A loop leucine of the thiol reductase thioredoxin from Burkholderiales lay at the center of the site studied here, touched by two helices of an 82-residue minibinder. On one side of it ran a largely nonpolar face of a target helix, and on the other lay an acidic loop. All structures and outcomes below, whether gains, losses or ties, were computational predictions rather than measurements.

Target sequence: MGSQAVPALPASQDRAWWVVCFCAQWCGVCREFRDAFDALAQQQPALRMAWVDVEDDEDIVGDLDVETFPTILVAGEGRVRFFGPVLPQMAVLARMVAVLQAGKDEGEADAAAQALFQRVLGSR

Starting binder: SREEKLKKIEKLLRDFENFSRVQVEINPGDIEGLRKDVQEYADMMFNQMMERYKDDPEMQELLREAYEKMQEMAEKTLKENQ

A model of the two together, with the target as the first chain:
């Protein structure tokens, strides 16, 4: 079985918004946050959502330093807009996504976070 | 190494600042909600990191200093948005 290049996303997806959660099964709050994450997906079906378990999906996470859970990556139009720990509450997550969608696309993407996002896209 | 630990502290404070910035924009009229969320976030970060580094006194000292800095940053943010 040979190496296969990660498929490029269709051009229409470069305007998509992604919300990716990074969690661990041993983290006590992750189960409750999973429910919040799934509820957001139902409320906003236009969001592209992924759940990454840092132990089960080590090939996606690599050696990136994710030490506080839950950690969320939000990307819009192919650029990472937020990457960091968040409170495990659906209301906080939903408001955060809305604020980021309304905000200006500014500055430099964090190269490590951007590479992580590309690995998530490739795993789908 | 101490250099790696200081980079982790810098990331912790940056994560705190980024979270706080977004929270301010969510609902400007909800100062009590902002206070609660920012404090819970600081506690969550501090507690998880202290547990991870429970056998590292140098890191624990750096984390306590960072937690104090987060309290100062939170109070400044709250005053600026009242």
């Amino acid at each position: 079985m040979g190496s296969q290049a990660v498929p490029a996303l269709p051009a229409s997806q470069d305007r998509a918004w992604w919300v990716v959660c990074f969690c661990a099964q041993w983290c006590g709050v992750c189960r409750e946050f999973r429910d919040a994450f799934d509820a957001l997906a139902q409320q906003q079906p236009a969001l592209r959502m992924a759940w990454v378990d840092v132990e089960d999906d080590e090939d996606i996470v690599g050696d990136l330093d994710v030490e506080t859970f839950p950690t969320i990556l939000v990307a819009g139009e192919g650029r990472v807009r937020f990457f960091g720990p968040v409170l495990p509450q659906m209301a906080v997550l939903a408001r955060m996504v809305a604020v980021l969608q309304a905000g200006k696309d500014e500055g430099e993407a964090d190269a490590a976070a951007q590479a992580l996002f590309q690995r998530v896209l490739g795993s789908r | 190494s101490r250099e790696e630990k200081l980079k982790k502290i810098e990331k912790l404070l940056r994560d705190f600042e980024n979270f706080s910035r977004v929270q301010v924009e969510i609902n400007p009229g909800d100062i009590e909600g902002l206070r609660k969320d920012v404090q819970e976030y600081a506690d969550m970060m501090f507690n998880q990191m202290m547990e991870r580094y429970k056998d590292d006194p140098e890191m624990q000292e750096l984390l306590r200093e960072a937690y104090e800095k987060m309290q100062e940053m939170a109070e400044k943010t709250l005053k600026e948005n009242q």

On the binder's first helix, F19, V22 and I26 covered the target's nonpolar surface, while K8 formed salt bridges with target D65 and E67. On its second, D37, E40 and Y41 surrounded the target leucine, L87. Each variant was made from, and compared with, the best design so far, called the reference.

The E40D variant ranked level with the starting design, which remained the reference. The shorter aspartate still rested against target L87 but gave up the hydrogen bond to target Q89, suggesting that this bond contributed little.

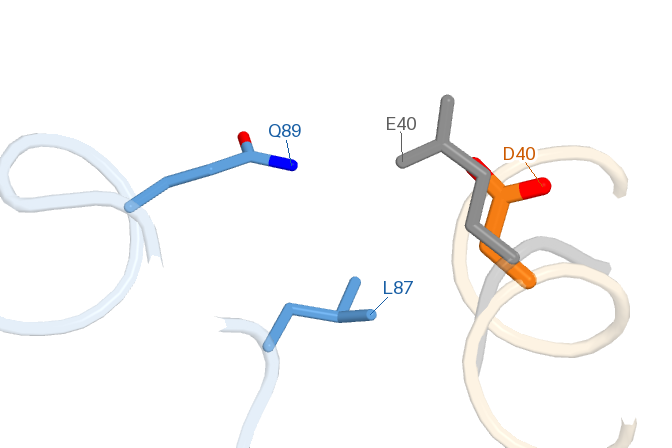
E40D beside target L87 and Q89, with the old side chain gray, the new one orange and target residues blue. Each close-up shows one of several predicted models, with close polar atoms joined by dashes; only those that persist from model to model count as bonds in the text.

N18L, in the first helix, was disfavored by the calculation. Leucine settled against target F82, which asparagine had only grazed. However, binder F19 lost target M96, and binder Y41 lost target V86 and its hydrogen bond to the target P85 backbone, so the local gain may have disturbed the surrounding fit.

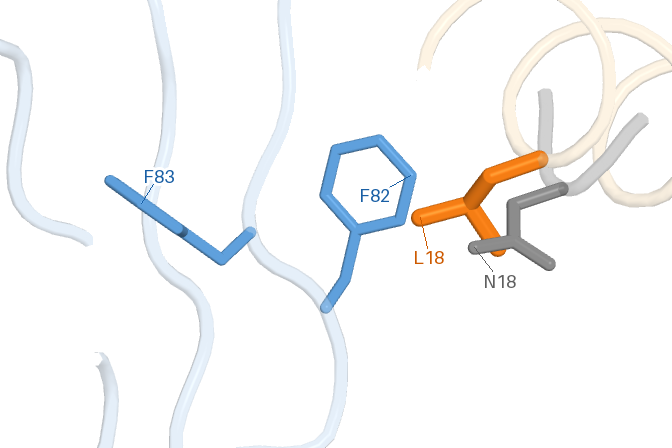
N18L with target F82 and F83.

E40W ranked far worse. Glutamate had lain against target L87 and bonded to Q89, whereas with tryptophan the binder could not be placed reliably. The indole was perhaps too bulky, but no contacts were available to confirm this.

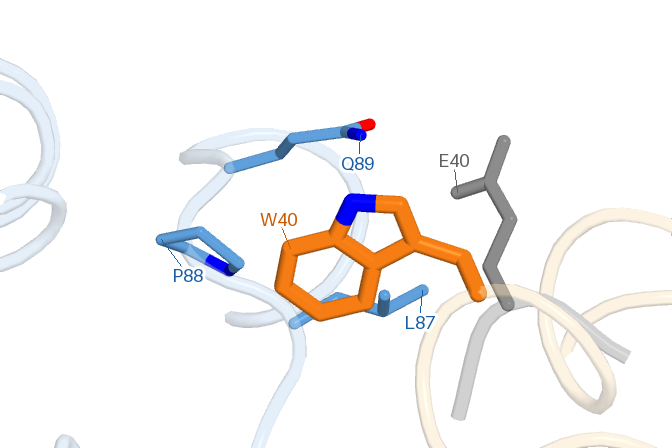
E40W with target L87, P88 and Q89.

Together, D37N and M45L were superior by the score and gave the new reference. In the second helix, asparagine kept the contact with target L87 but lost the salt bridge to target R95. Leucine sat against target T68 and P85, which methionine had scarcely reached, while binder F19 lost target M96. The branched leucine may have filled its space better, although this variant could not separate the mutations.

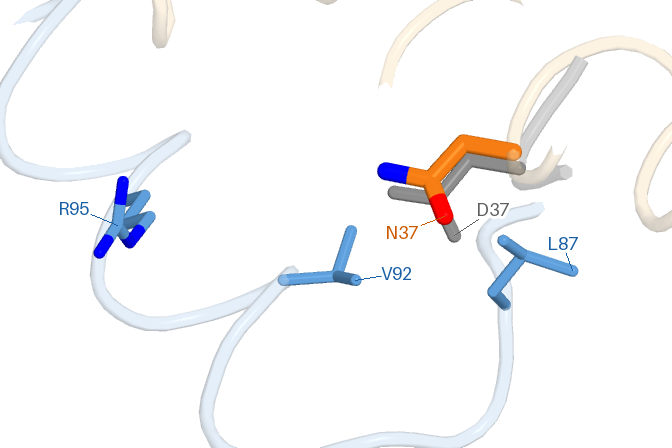
D37N with target L87, V92 and R95.

The pair V22E and E40L was strongly disfavored. Valine had covered target F82 and M96, whereas glutamate met F82 and P85; leucine kept target L87 without bonding to Q89. The binder shifted, and its K8 lost the salt bridge to target D65. A charge on a nonpolar patch was a plausible cause, though not an isolated one.

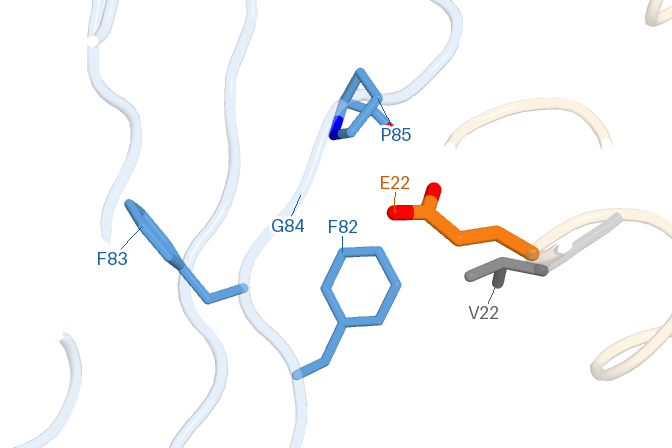
V22E with target F82, F83, G84 and P85, the old binder laid onto the new pose.

K8F proved far inferior by the score. Phenylalanine still lay against target D65 and E67 but could not replace the lysine's salt bridges, and binder Q48, M49 and Y53 lost contacts with the same loop. These acidic residues appeared to need a positive partner.

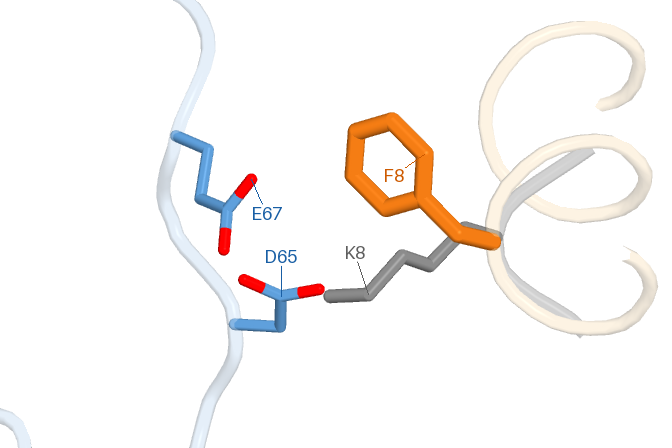
K8F with target D65 and E67.

N27Y left the ranking essentially unchanged and was not retained. The asparagine's hydrogen bond to target R95 gave way to a glancing tyrosine contact, while binder F19 regained target M96. The effects may have been minor or may have canceled.

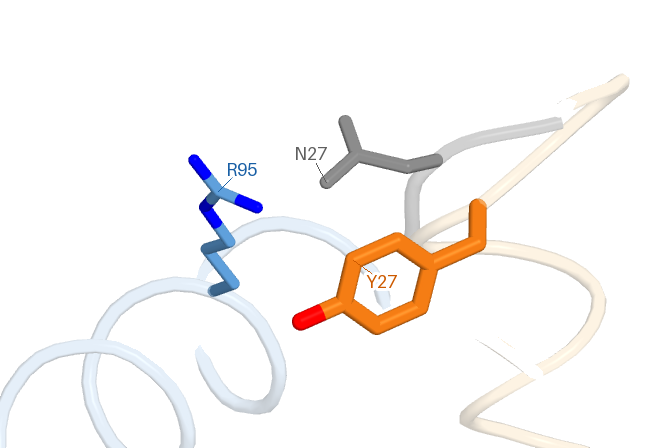
N27Y with target R95.

With Y41F and Q48V, the design ranked far worse. Phenylalanine preserved the contacts with target P85, V86 and L87 but lacked the hydroxyl that bonded to the P85 backbone. Valine gave up the glutamine's contact with target T68 and its bond to the target F69 backbone, meeting target W26 instead. Losing these backbone bonds may have loosened the second helix, but the cost could not be assigned to either mutation.

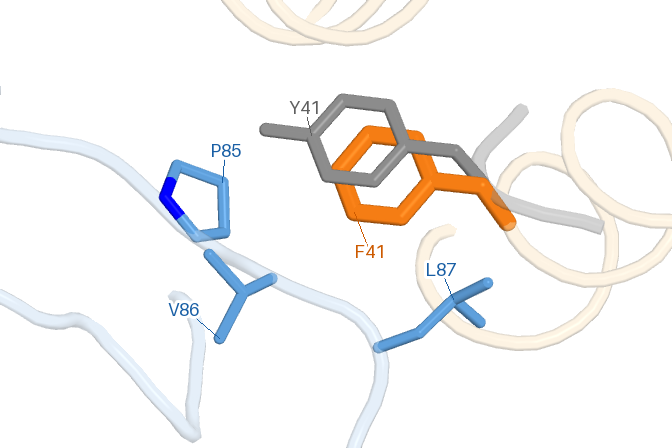
Y41F with target P85, V86 and L87.

The calculation was indifferent to E40Q, and the reference stood. Glutamine reproduced both the contact with target L87 and the hydrogen bond to target Q89, so the negative charge seemed dispensable.

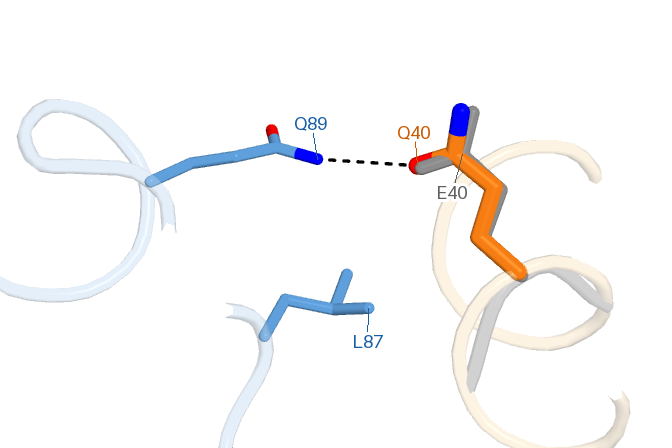
E40Q with target L87 and Q89.

Combining N18W with E40Y gave a far inferior score. Tryptophan reached target F82, M96 and L100, where asparagine had only brushed F82, and tyrosine kept target L87 but lost the Q89 bond. Meanwhile binder V22, E25 and Y41 lost target F82, V99 and V86, respectively. Either large ring may have displaced better-fitting neighbors.

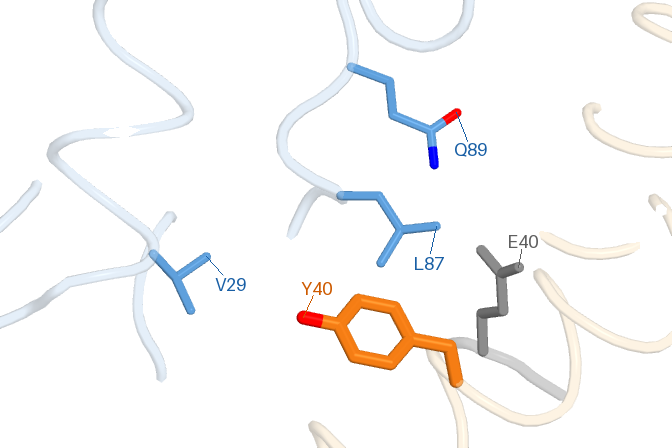
E40Y with target V29, L87 and Q89.

D15W with E25V was heavily disfavored. Aspartate had touched target P85; tryptophan added target G84 and a hydrogen bond to the target F83 backbone. Valine retained the glutamate's contact with target V99. Binder K8 no longer lay closely against target E67, and binder V22 left target F82, losses that may have outweighed the additions.

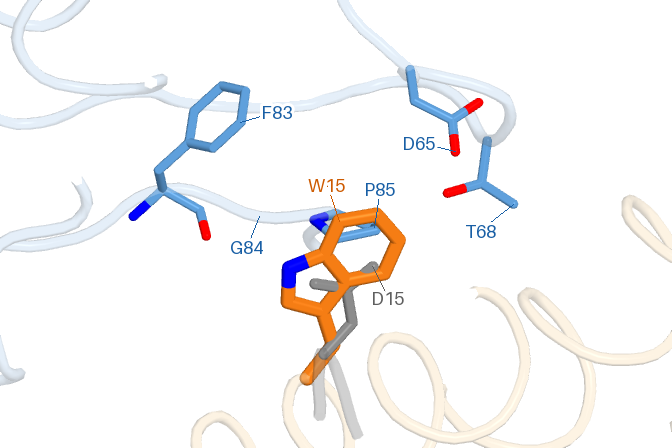
D15W with target D65, T68, F83, G84 and P85.

L45W ranked far worse than the reference. Tryptophan kept target T68 but not P85, and binder Y41, one helical turn away, lost its backbone hydrogen bond along with target V86 and L87. The space that accommodated leucine was probably too small for an indole.

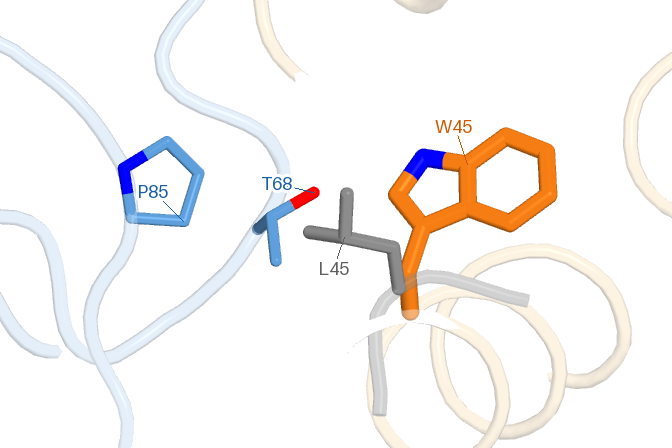
L45W with target T68 and P85.

By the score, N37W was inferior. Asparagine had touched only target L87, whereas tryptophan also reached target Q89 and V92. The contacts did not explain the decline.

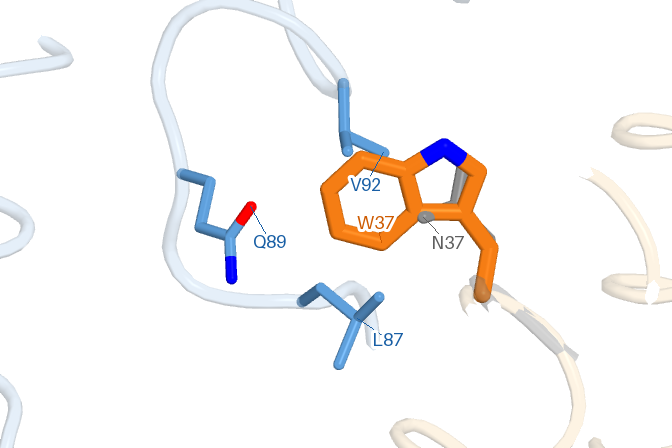
N37W with target L87, Q89 and V92.

Y41I roughly tied with the reference and was not carried forward. Isoleucine maintained the contacts with target P85, V86 and L87 without the backbone hydrogen bond, although binder M44 lost target V86 and L87. Nonpolar coverage thus seemed to matter more than the hydroxyl, which cast suspicion on Q48V in the earlier pair without proving its role.

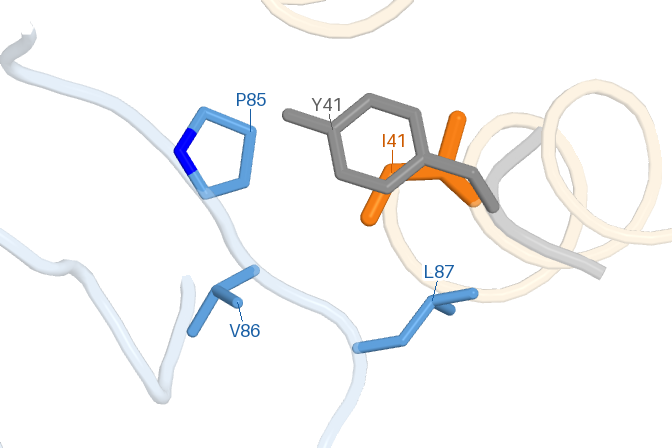
Y41I with target P85, V86 and L87.

D15F was disfavored by the calculation. The ring extended the aspartate's contact with target P85 to F83 and G84, but binder I26 lost target V99. As with tryptophan here, added bulk may have unsettled the rest of the first helix.

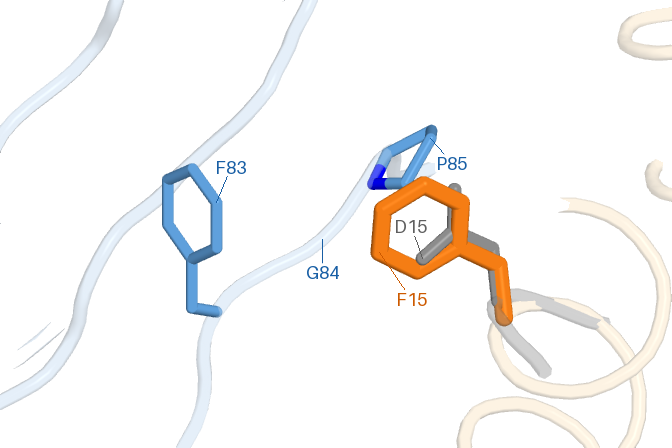
D15F with target F83, G84 and P85.

The variant carrying Y41W and L45R ranked worse. Tryptophan kept the bond to the target P85 backbone but lost target L87. Arginine preserved the leucine's contacts and added hydrogen bonds to target T68 and the backbone of target P70 and V86, while binder M44 moved off target V86 and L87. The new bonds may not have repaid the cost of confining a charge and uncovering the target leucine.

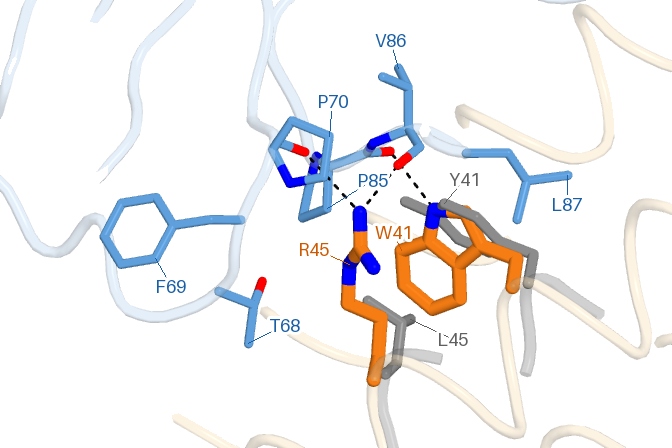
L45R and Y41W with target T68, F69, P70, P85, V86 and L87.

I26V was favored by the calculation and became the reference. Valine, one carbon smaller, stayed against target R95 and M96 but no longer reached V99, and binder F19 recovered target M96. The smaller side chain may have let the first helix seat more comfortably.

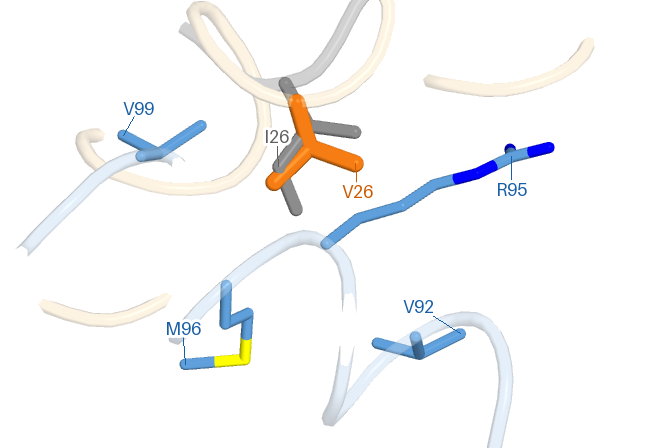
I26V with target V92, R95, M96 and V99.

The reversion N37D made no appreciable difference to the ranking, so asparagine stayed. Both residues touched target L87, and the original salt bridge to target R95 did not return. This pointed to M45L as the likelier source of the earlier gain, although the background had since changed.

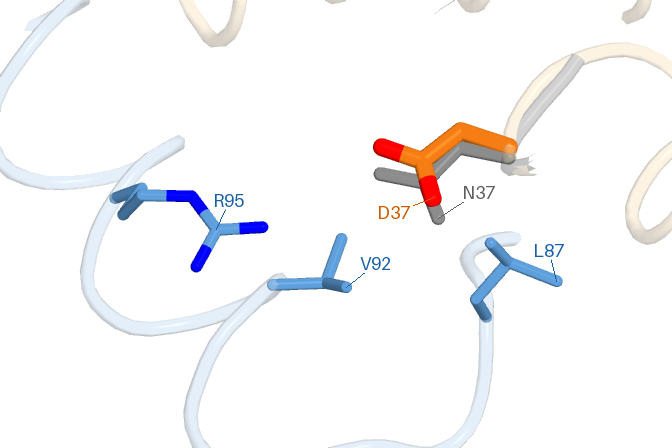
N37D with target L87, V92 and R95.

P28K ranked better and was adopted. Neither proline nor lysine made a persistent target contact from this binder loop, so the interface offered no explanation. Altered loop flexibility or charge remained a conjecture.

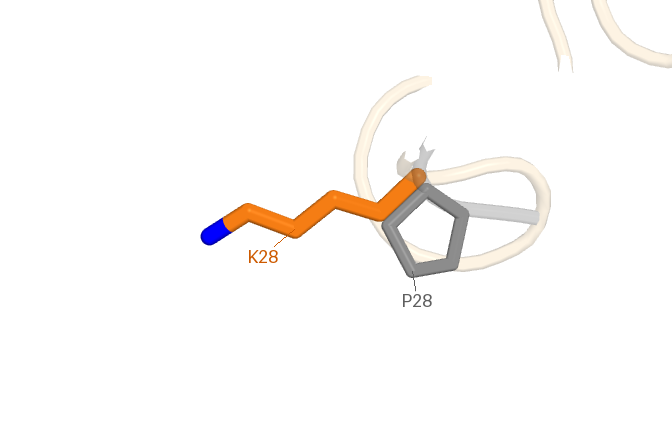
P28K, with no target residue near enough to be drawn.

The best design overall therefore carried I26V, P28K, D37N and M45L, and it ranked far better than the start. Its interface was predicted with confidence, and in this model binder V26 also reached target V99.

Final binder: SREEKLKKIEKLLRDFENFSRVQVEVNKGDIEGLRKNVQEYADMLFNQMMERYKDDPEMQELLREAYEKMQEMAEKTLKENQ

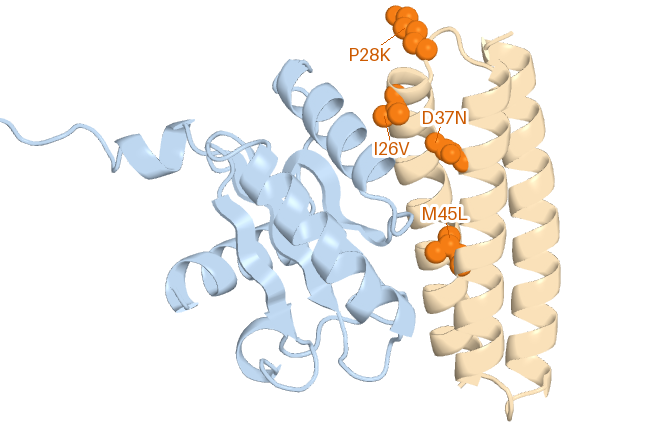
The whole final complex, with the target pale blue, the binder pale orange and side chains that differ from the start as orange spheres.

Taken together, the predictions favored a closely fitted nonpolar center. Binder F19, Y41 and M44 covered the target segment from P85 to L87, with isoleucine tolerated at position 41, and leucine at binder position 45 suited the space by target T68 and P85. Valines at binder positions 22 and 26 matched the patch around target M96. At the acidic loop, the favored binder had a positive side chain at position 8 and retained the polar contacts of Q48, R52 and Y53, none of which was varied alone. Binder positions 37 and 40 accepted either an acid or an amide, and lysine was preferred to proline at loop position 28.

The calculations argued against large aromatic residues at binder positions 8, 15, 37, 40 and 45, and against larger nonpolar residues at 18. Less certainly, because the evidence came from paired mutations, they also argued against charge at 22 or 45 and valine at 48. On this target, the predictions repeatedly preferred preserving the existing fit to gaining contacts with a larger side chain.